Student: The target is the FAD-binding domain of ferredoxin–NADP reductase from Nostoc sp.: NAPFIGKVISNEPLVKEGGIGIVQHIKFDLTGGNLKYIEGQSIGIIPPGVDKNGKPEKLRLYSIASTRHGDDVDDKTISLCVRQLEYKHPESGETVYGVCSTYLTHIEPGSEVKITGPVGKEMLL

The starting design is a 79-residue minibinder: GIYIYVPLKKVNSSLKDPKVKPVKTTKAKGNATVEYAKGVLKLEIPESVRSLTVSGDISYTDDKGKKRDETYFIVLNNN

The two are predicted to dock like this:
Amino acid sequence: NAPFIGKVISNEPLVKEGGIGIVQHIKFDLTGGNLKYIEGQSIGIIPPGVDKNGKPEKLRLYSIASTRHGDDVDDKTISLCVRQLEYKHPESGETVYGVCSTYLTHIEPGSEVKITGPVGKEMLL
Amino acid sequence: GIYIYVPLKKVNSSLKDPKVKPVKTTKAKGNATVEYAKGVLKLEIPESVRSLTVSGDISYTDDKGKKRDETYFIVLNNN
């Protein structure tokens, strides 16, 4: 029941320099664990730290971007395509960033990430 | 809009000189466009779109010389 600790292999932009927004392809090493998945499922990512109330951050679900055999077709990886959440606070007008999406889009290769799941049904076409 | 460029090798690094059929099946929610050329998927989405699923069929010959037909998914997450 404890989360699996995955290691970031790569974090690469999907928006060209000068473009609007931050969208990243983030690849994780699953070696040493038993996580298996199919297309259309999601995984949970637990960001580090505590929320504004001092409680541990909760997981956020991310739909899996790689096929069931991994990014290198070797059963060893999983990847996500993540857009950093950004919106204007409806009352103050200040820009607000998503906690987990910011964590993931700015994470460096070699970092360890808490991963749960998979959950969900195979995506139908 | 947001312009996203996904080289197919990011999704499947084993592709060598693929004979890639254009992505013919696209499942996009919202006002998104999907184009494919020269091994790269180009996505244009409005800034208001929070999630997007793109799928397509790719035929290629892998590193070991075997012919493969696979469905790929590209899912944009905004959490």

Where does it sit?

Tutor: On target strands and loops that mix hydrophobic Leu14, Ile20 and Val23 with charged Glu12, Glu39 and Arg83. All structures and binding changes here are computed, without experimental confirmation. Each variant is built on and compared with the template, the best design so far.

Student: Would the binder bind better or worse after Gly1→Leu/Ser13→Asn/Arg50→Trp/Phe73→Tyr?

Tutor: Worse, by prediction. In the template, Ser13 hydrogen-bonds to target Asp71 and Asp72, Arg50 rests on target Leu85, and Phe73 meets target Glu39 and Met123. The variant cannot be placed reliably, so no swap can be singled out.

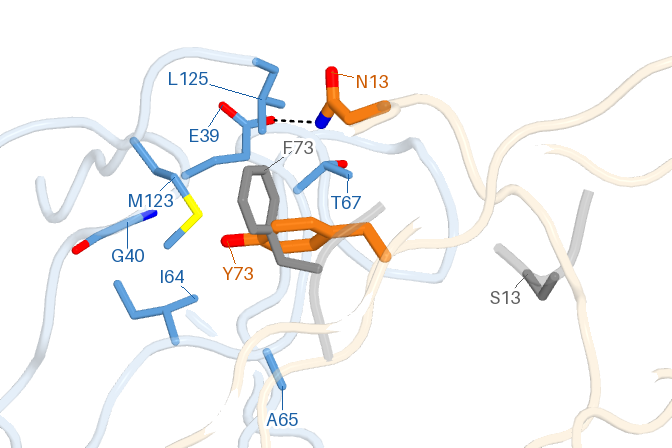
Phe73→Tyr and Ser13→Asn, with old side chains gray, new ones orange, and target residues, including Glu39 and Met123, blue. Only one of the repeated predictions is pictured each time, with dashes for its possible hydrogen bonds; only those that persist from model to model count as bonds in the text.

Student: How does Lys10→Met/Leu76→Asp/Asn77→Ser fare?

Tutor: It is predicted to fare worse, with no dependable placement. Binder Leu76 lies against target Val23 and Arg83, and binder Asn77 against target Tyr62. Burying aspartate's charge beside a valine is one plausible cost.

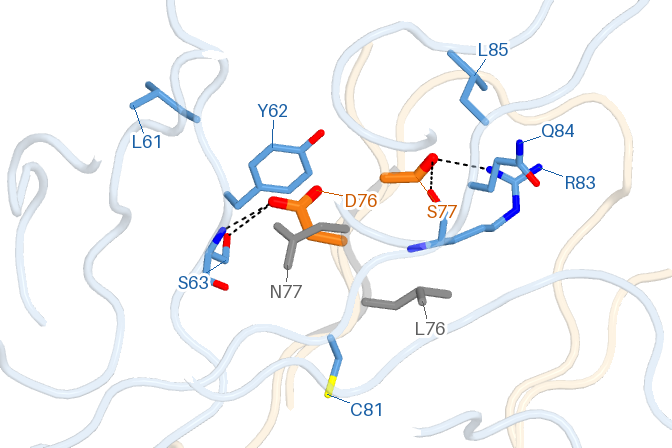
Asn77→Ser and Leu76→Asp with target Tyr62, Cys81 and Arg83.

Student: Does Lys10→Leu alone lose or gain affinity?

Tutor: Neither, as modelled, so the template stays. Leucine cannot keep lysine's salt bridge to target Glu12, which suggests the bridge is dispensable, although the new pose is uncertain.

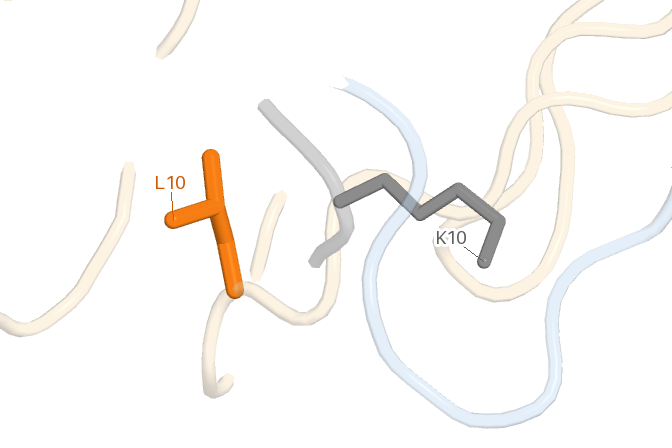
Lys10→Leu, with the old binder overlaid on the new pose and no target residue near enough to draw.

Student: Does Tyr5→Glu/Arg50→Gln/Phe73→Leu bring stronger binding?

Tutor: No, predicted binding probably weakens. The binder gives up aromatic rings that rest on target Lys16, for Tyr5, and on Glu39 and Met123, for Phe73. Those broad surfaces may matter, but the new contacts are unresolved.

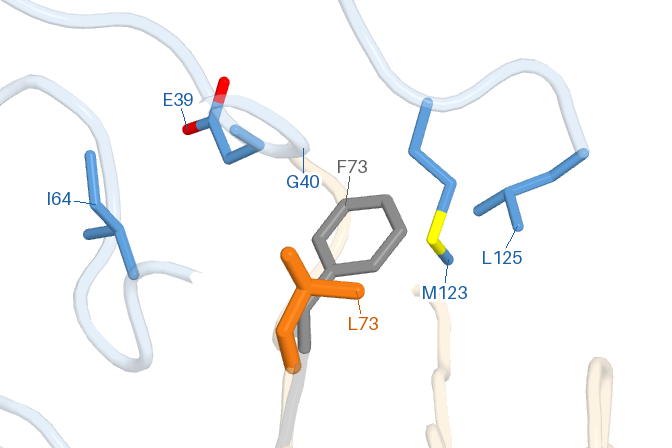
Phe73→Leu with target Glu39, Met123 and Leu125.

Student: Weaker or stronger with Tyr5→Ile/Thr53→Leu/Tyr72→Gln/Leu76→Trp?

Tutor: Weaker, the prediction says, and no clear docking emerges. Binder Thr53 and Tyr72 have little contact to lose. Tryptophan may be too bulky for leucine's place by target Val23 and Arg83, or the binder may miss Tyr5's ring.

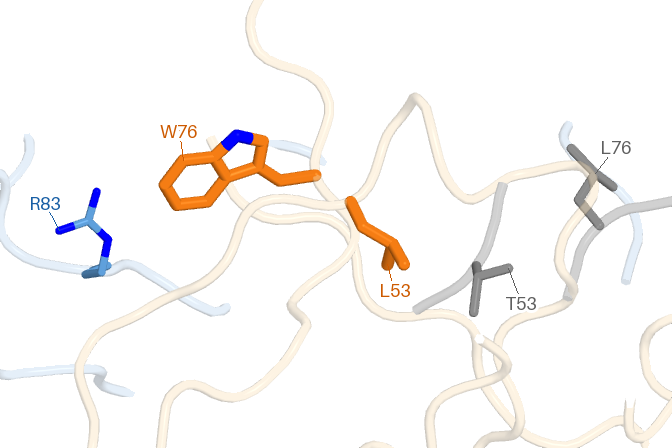
Leu76→Trp and Thr53→Leu with target Arg83, the old binder overlaid on the new pose.

Student: How does binding shift with Gly1→Glu/Lys10→Leu/Val11→Ile/Asn78→Gln?

Tutor: Predicted binding shifts upward, and this becomes the template. Binder Asn78 has no lasting contact, whereas the longer Gln78 reaches target Arg83 and Leu85. Binder Leu10 lacks the salt bridge but makes a backbone hydrogen bond to target His25, while Glu1 and Ile11 only graze the target. Glutamine's reach may help, though it is not tested alone.

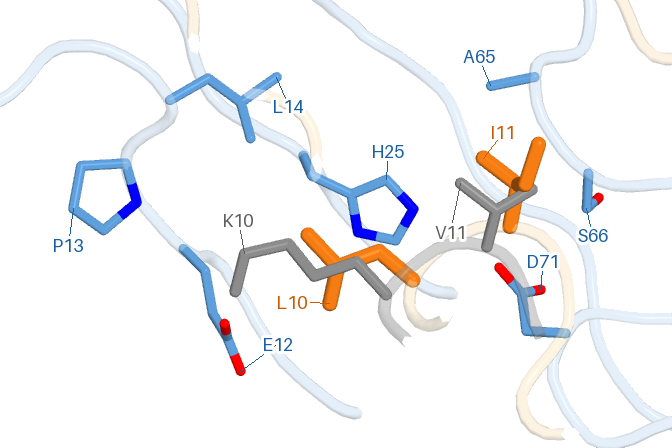
Lys10→Leu and Val11→Ile with target Glu12, His25 and Asp71.

Student: Better or worse after Asn12→Met/Phe73→Tyr/Gln78→Trp/Asn79→Tyr?

Tutor: Neither; binding is expected to be similar, so these swaps are dropped. Binder Tyr73 keeps phenylalanine's partners. Binder Trp78 holds target Arg83 but loses Leu85, and binder Tyr79 leans on target Tyr62 instead of Arg60. The backbone bond to target Asp71 passes from binder Ser13 to Met12, so gains and losses may cancel.

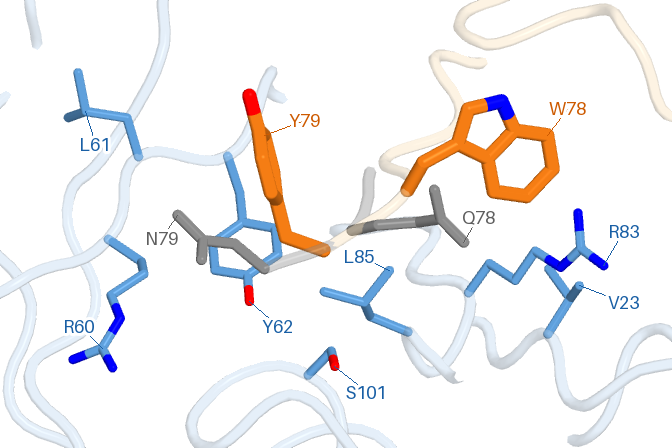
Asn79→Tyr and Gln78→Trp with target Tyr62, Arg83 and Leu85.

Student: How does Ile4→Trp fare?

Tutor: Far worse, as computed. Ile4, on the binder's first strand, nestles against target Leu14 and Val23, and with tryptophan no convincing complex appears. The likely lesson is that this patch suits a compact aliphatic side chain better than a large ring.

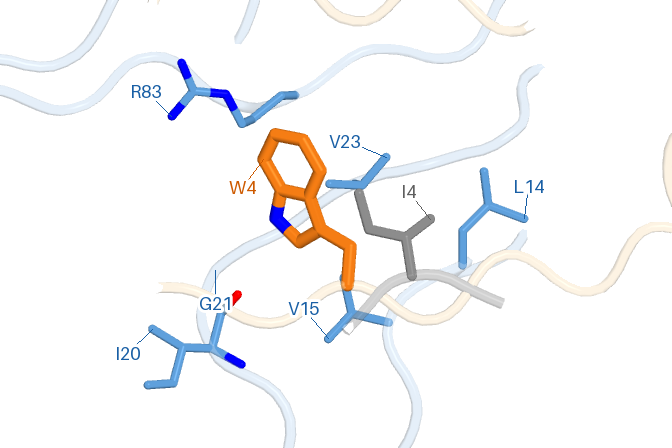
Ile4→Trp with target Leu14, Ile20 and Val23.

Student: Does Lys9→Arg/Ser14→Lys/Leu52→Ala lose or gain affinity?

Tutor: It gains predicted affinity and becomes the template. In the binder's loop, Arg9 forms a salt bridge to target Glu12 that lysine does not sustain, and the long Lys14 lies against target Val73, which serine only brushes. Both may contribute; binder position 52 has no steady partner either way.

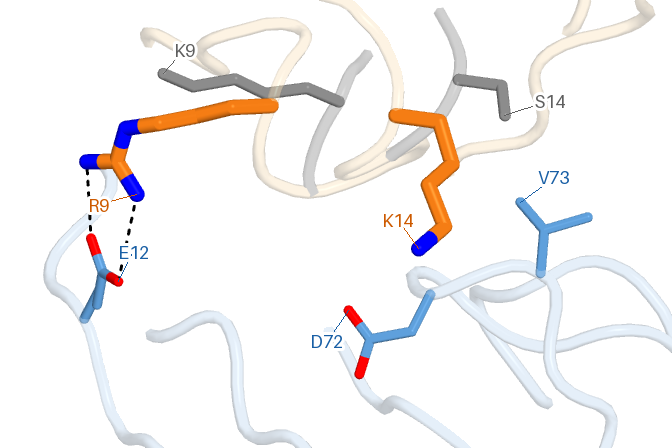
Ser14→Lys and Lys9→Arg with target Glu12, Asp72 and Val73.

Student: Does Ile2→Trp/Val49→Tyr/Leu76→Tyr/Asn79→Phe strengthen binding?

Tutor: No, modelled binding probably weakens. Binder Trp2 and Tyr76 touch more of the target, but position 49 loses its backbone bond to target Arg83, and Phe79 drops asparagine's bonds to target Leu61 and Ser101. Extra packing may not repay those losses.

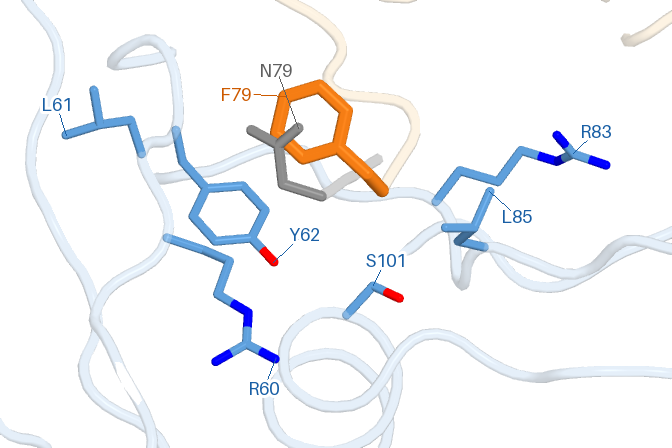
Asn79→Phe with target Tyr62, Arg83 and Leu85.

Student: Weaker or stronger with Lys14→Leu/Phe73→Val/Val75→Asn/Asn79→Asp?

Tutor: Far weaker by prediction, without a trustworthy pose. On the binder's sixth strand, valine offers target Met123 and Leu125 less surface than Phe73, and position 75 turns polar beside target Ser63. Either could hurt, as could the other swaps.

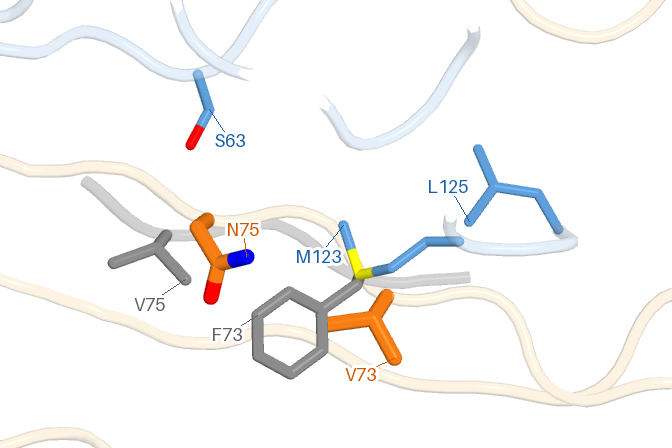
Phe73→Val and Val75→Asn with target Ser63, Met123 and Leu125, the old binder overlaid on the new pose.

Student: How does binding shift with Ile2→Met/Pro22→Ser/Gly56→Leu/Thr71→Ile?

Tutor: Upward, as computed, giving a new template. The binder's flexible Met2 keeps target Arg83 and adds Ile20, while binder Ile71 settles on target Leu125, which threonine only skims. Better hydrophobic packing is a reasonable inference, though binder Ser22 and Leu56 could act indirectly.

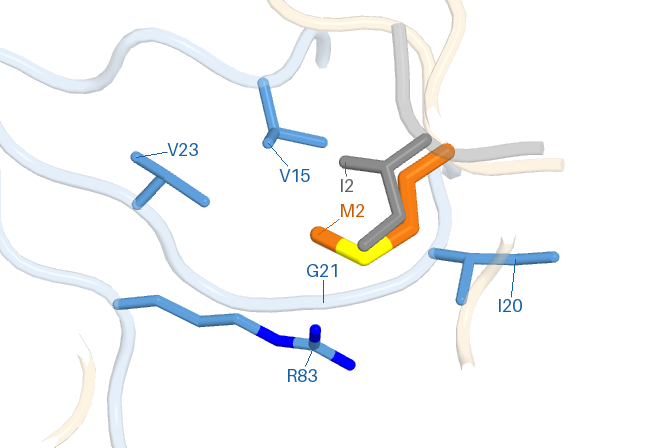
Ile2→Met with target Ile20, Val23 and Arg83.

Student: Better or worse after Ile11→Tyr/Arg50→Ile/Glu70→Tyr?

Tutor: Far worse, the prediction indicates. The original residues make only glancing contact, binder Ile11 with target His25 and Asp71, for instance, and the variant's placement is unclear. The contacts do not explain so large a drop.

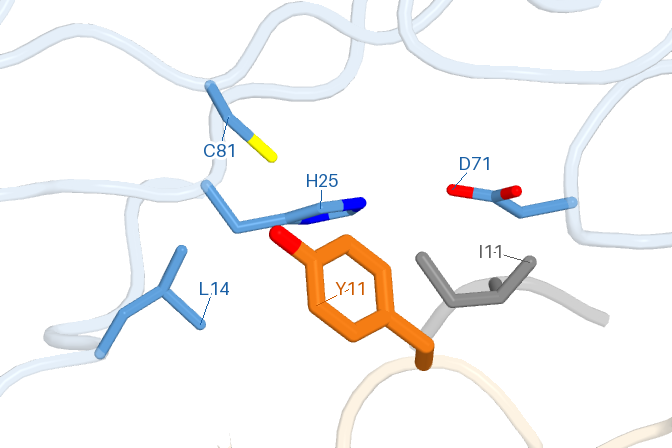
Ile11→Tyr with target Leu14, His25 and Asp71.

Student: How does Met2→Ile/Ile11→Val/Ile71→Thr/Gln78→Glu fare?

Tutor: It is expected to fare worse. The reversions loosen binder position 2 from target Ile20 and Arg83, and position 71 from target Leu125. Binder Glu78 loses glutamine's hydrogen bond to target Arg83 and forms no salt bridge despite the opposite charges. The blame may be shared.

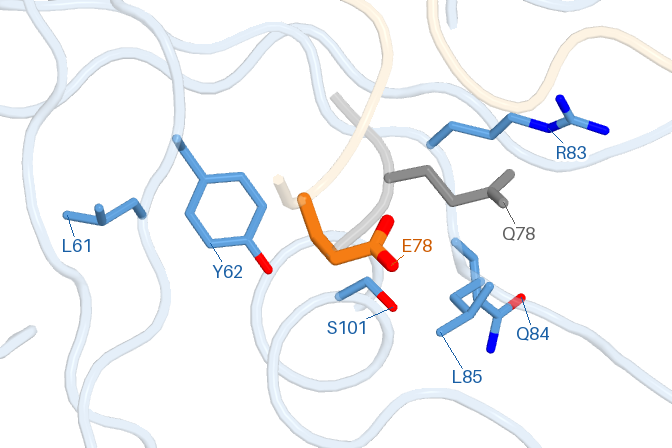
Gln78→Glu with target Tyr62, Arg83 and Leu85.

Student: Does Leu10→Tyr/Asn12→Lys/Glu47→Ile/Asn79→Gln lose or gain affinity?

Tutor: It loses a great deal of predicted affinity. The swaps alter separate footholds: binder Leu10 on target His25, Glu47 on target Ile20 and Arg83, and Asn79 on target Leu61, Tyr62 and Ser101. Without a reliable new arrangement, the cause stays open.

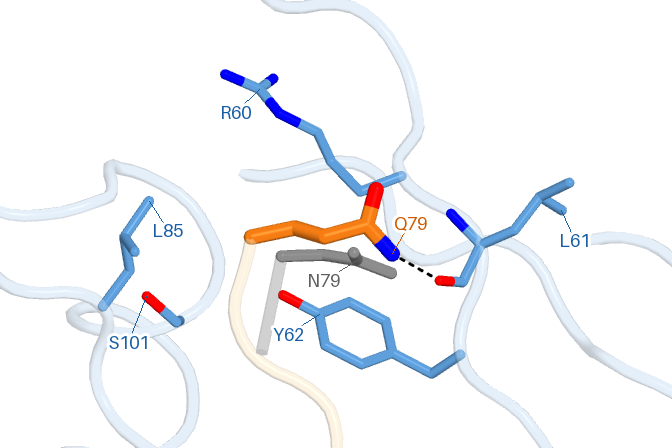
Asn79→Gln with target Arg60, Tyr62 and Ser101.

Student: Does Leu10→Arg/Glu47→Gln/Phe73→Val bring stronger binding?

Tutor: No, computed binding weakens sharply. Binder Arg10 gains a salt bridge to target Glu12, but binder Arg9 loses its own. Gln47 preserves glutamate's contacts, while Val73 no longer reaches target Glu39. Both variants with Val73 do far worse, which implicates it without isolating it.

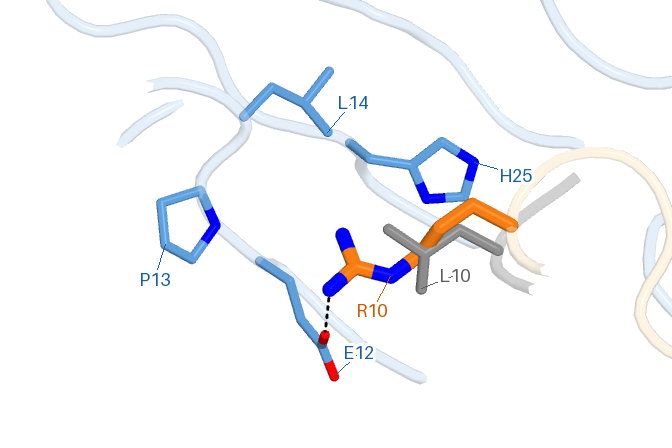
Leu10→Arg with target Glu12, Leu14 and His25.

Student: Weaker or stronger with Asn31→Lys?

Tutor: Stronger, as modelled, and the swap joins the template. Neither residue in this binder loop touches the target steadily. Elsewhere, binder Ile74 gains contact with target Cys81, but Leu10 loses its bond to target His25 and binder Glu70 approaches the like-charged target Glu39. These contacts leave the gain unexplained.

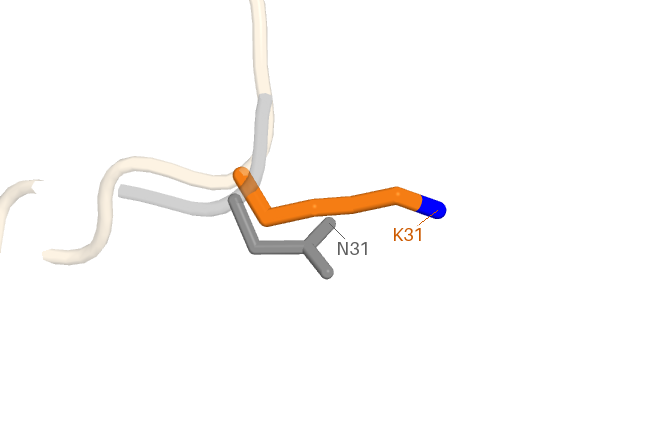
Asn31→Lys, with no target residue near enough to draw.

Student: How does binding shift with Ile4→Tyr/Glu47→Trp/Asn79→Met?

Tutor: Far downward, by prediction. Binder Tyr4 keeps target Val23 but loses Leu14, and binder Met2 leaves target Ile20. Trp47 adds target Glu86 and Met79 makes backbone bonds to target Tyr62 and Ser101, apparently without compensating. A ring at binder position 4 is again a suspect.

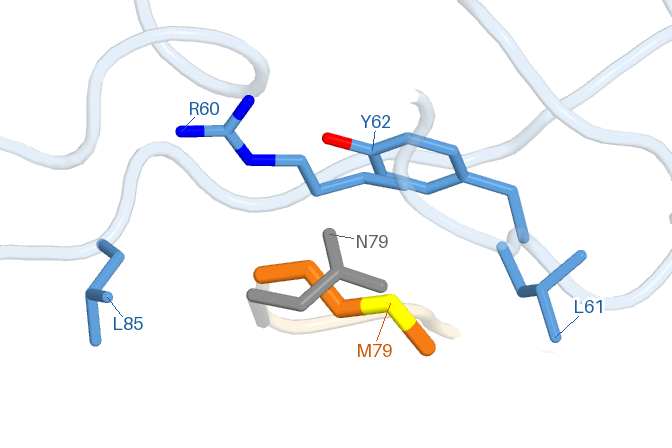
Asn79→Met with target Arg60, Leu61 and Tyr62.

Student: Which design is best overall?

Tutor: The template completed by Asn31→Lys, predicted to bind far better than the start: EMYIYVPLRLINSKLKDPKVKSVKTTKAKGKATVEYAKGVLKLEIPESVRSATVSLDISYTDDKGKKRDEIYFIVLNQN

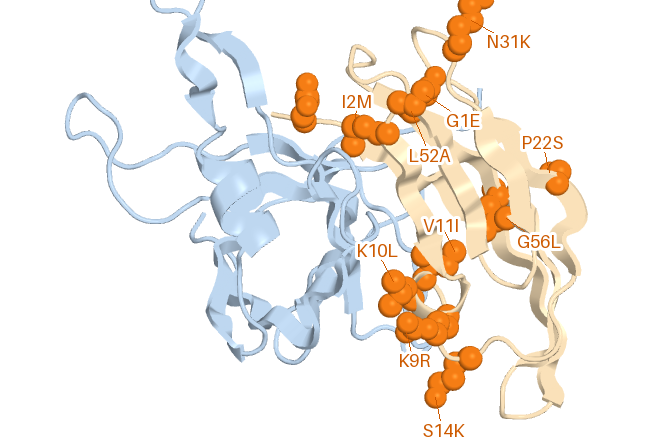
The final complex, with the target pale blue, the binder pale orange, and side chains that differ from the start as orange spheres.

Student: What does this target want from a binder?

Tutor: The predictions favor compact hydrophobic side chains around target Val23, namely binder Ile4 and Leu76, with flexible Met2 on target Ile20 and Tyr5 pairing its backbone with target Leu14. They favor an aromatic ring at binder position 73 and amides in the tail: Gln78 for target Arg83, and Asn79 for the backbone of target Leu61. In the binder's loop, they retain Leu10 on target His25, polar Ser13 by target Asp71 and Asp72, and long Lys14 on target Val73. Binder Lys31 helps for reasons that remain unclear.

The clearest thing to avoid is a large ring at binder position 4. Valine at 73 and acidic or bulky residues at 76 also look unfavorable, though these warnings, like most of the preferences, rest on swaps made together.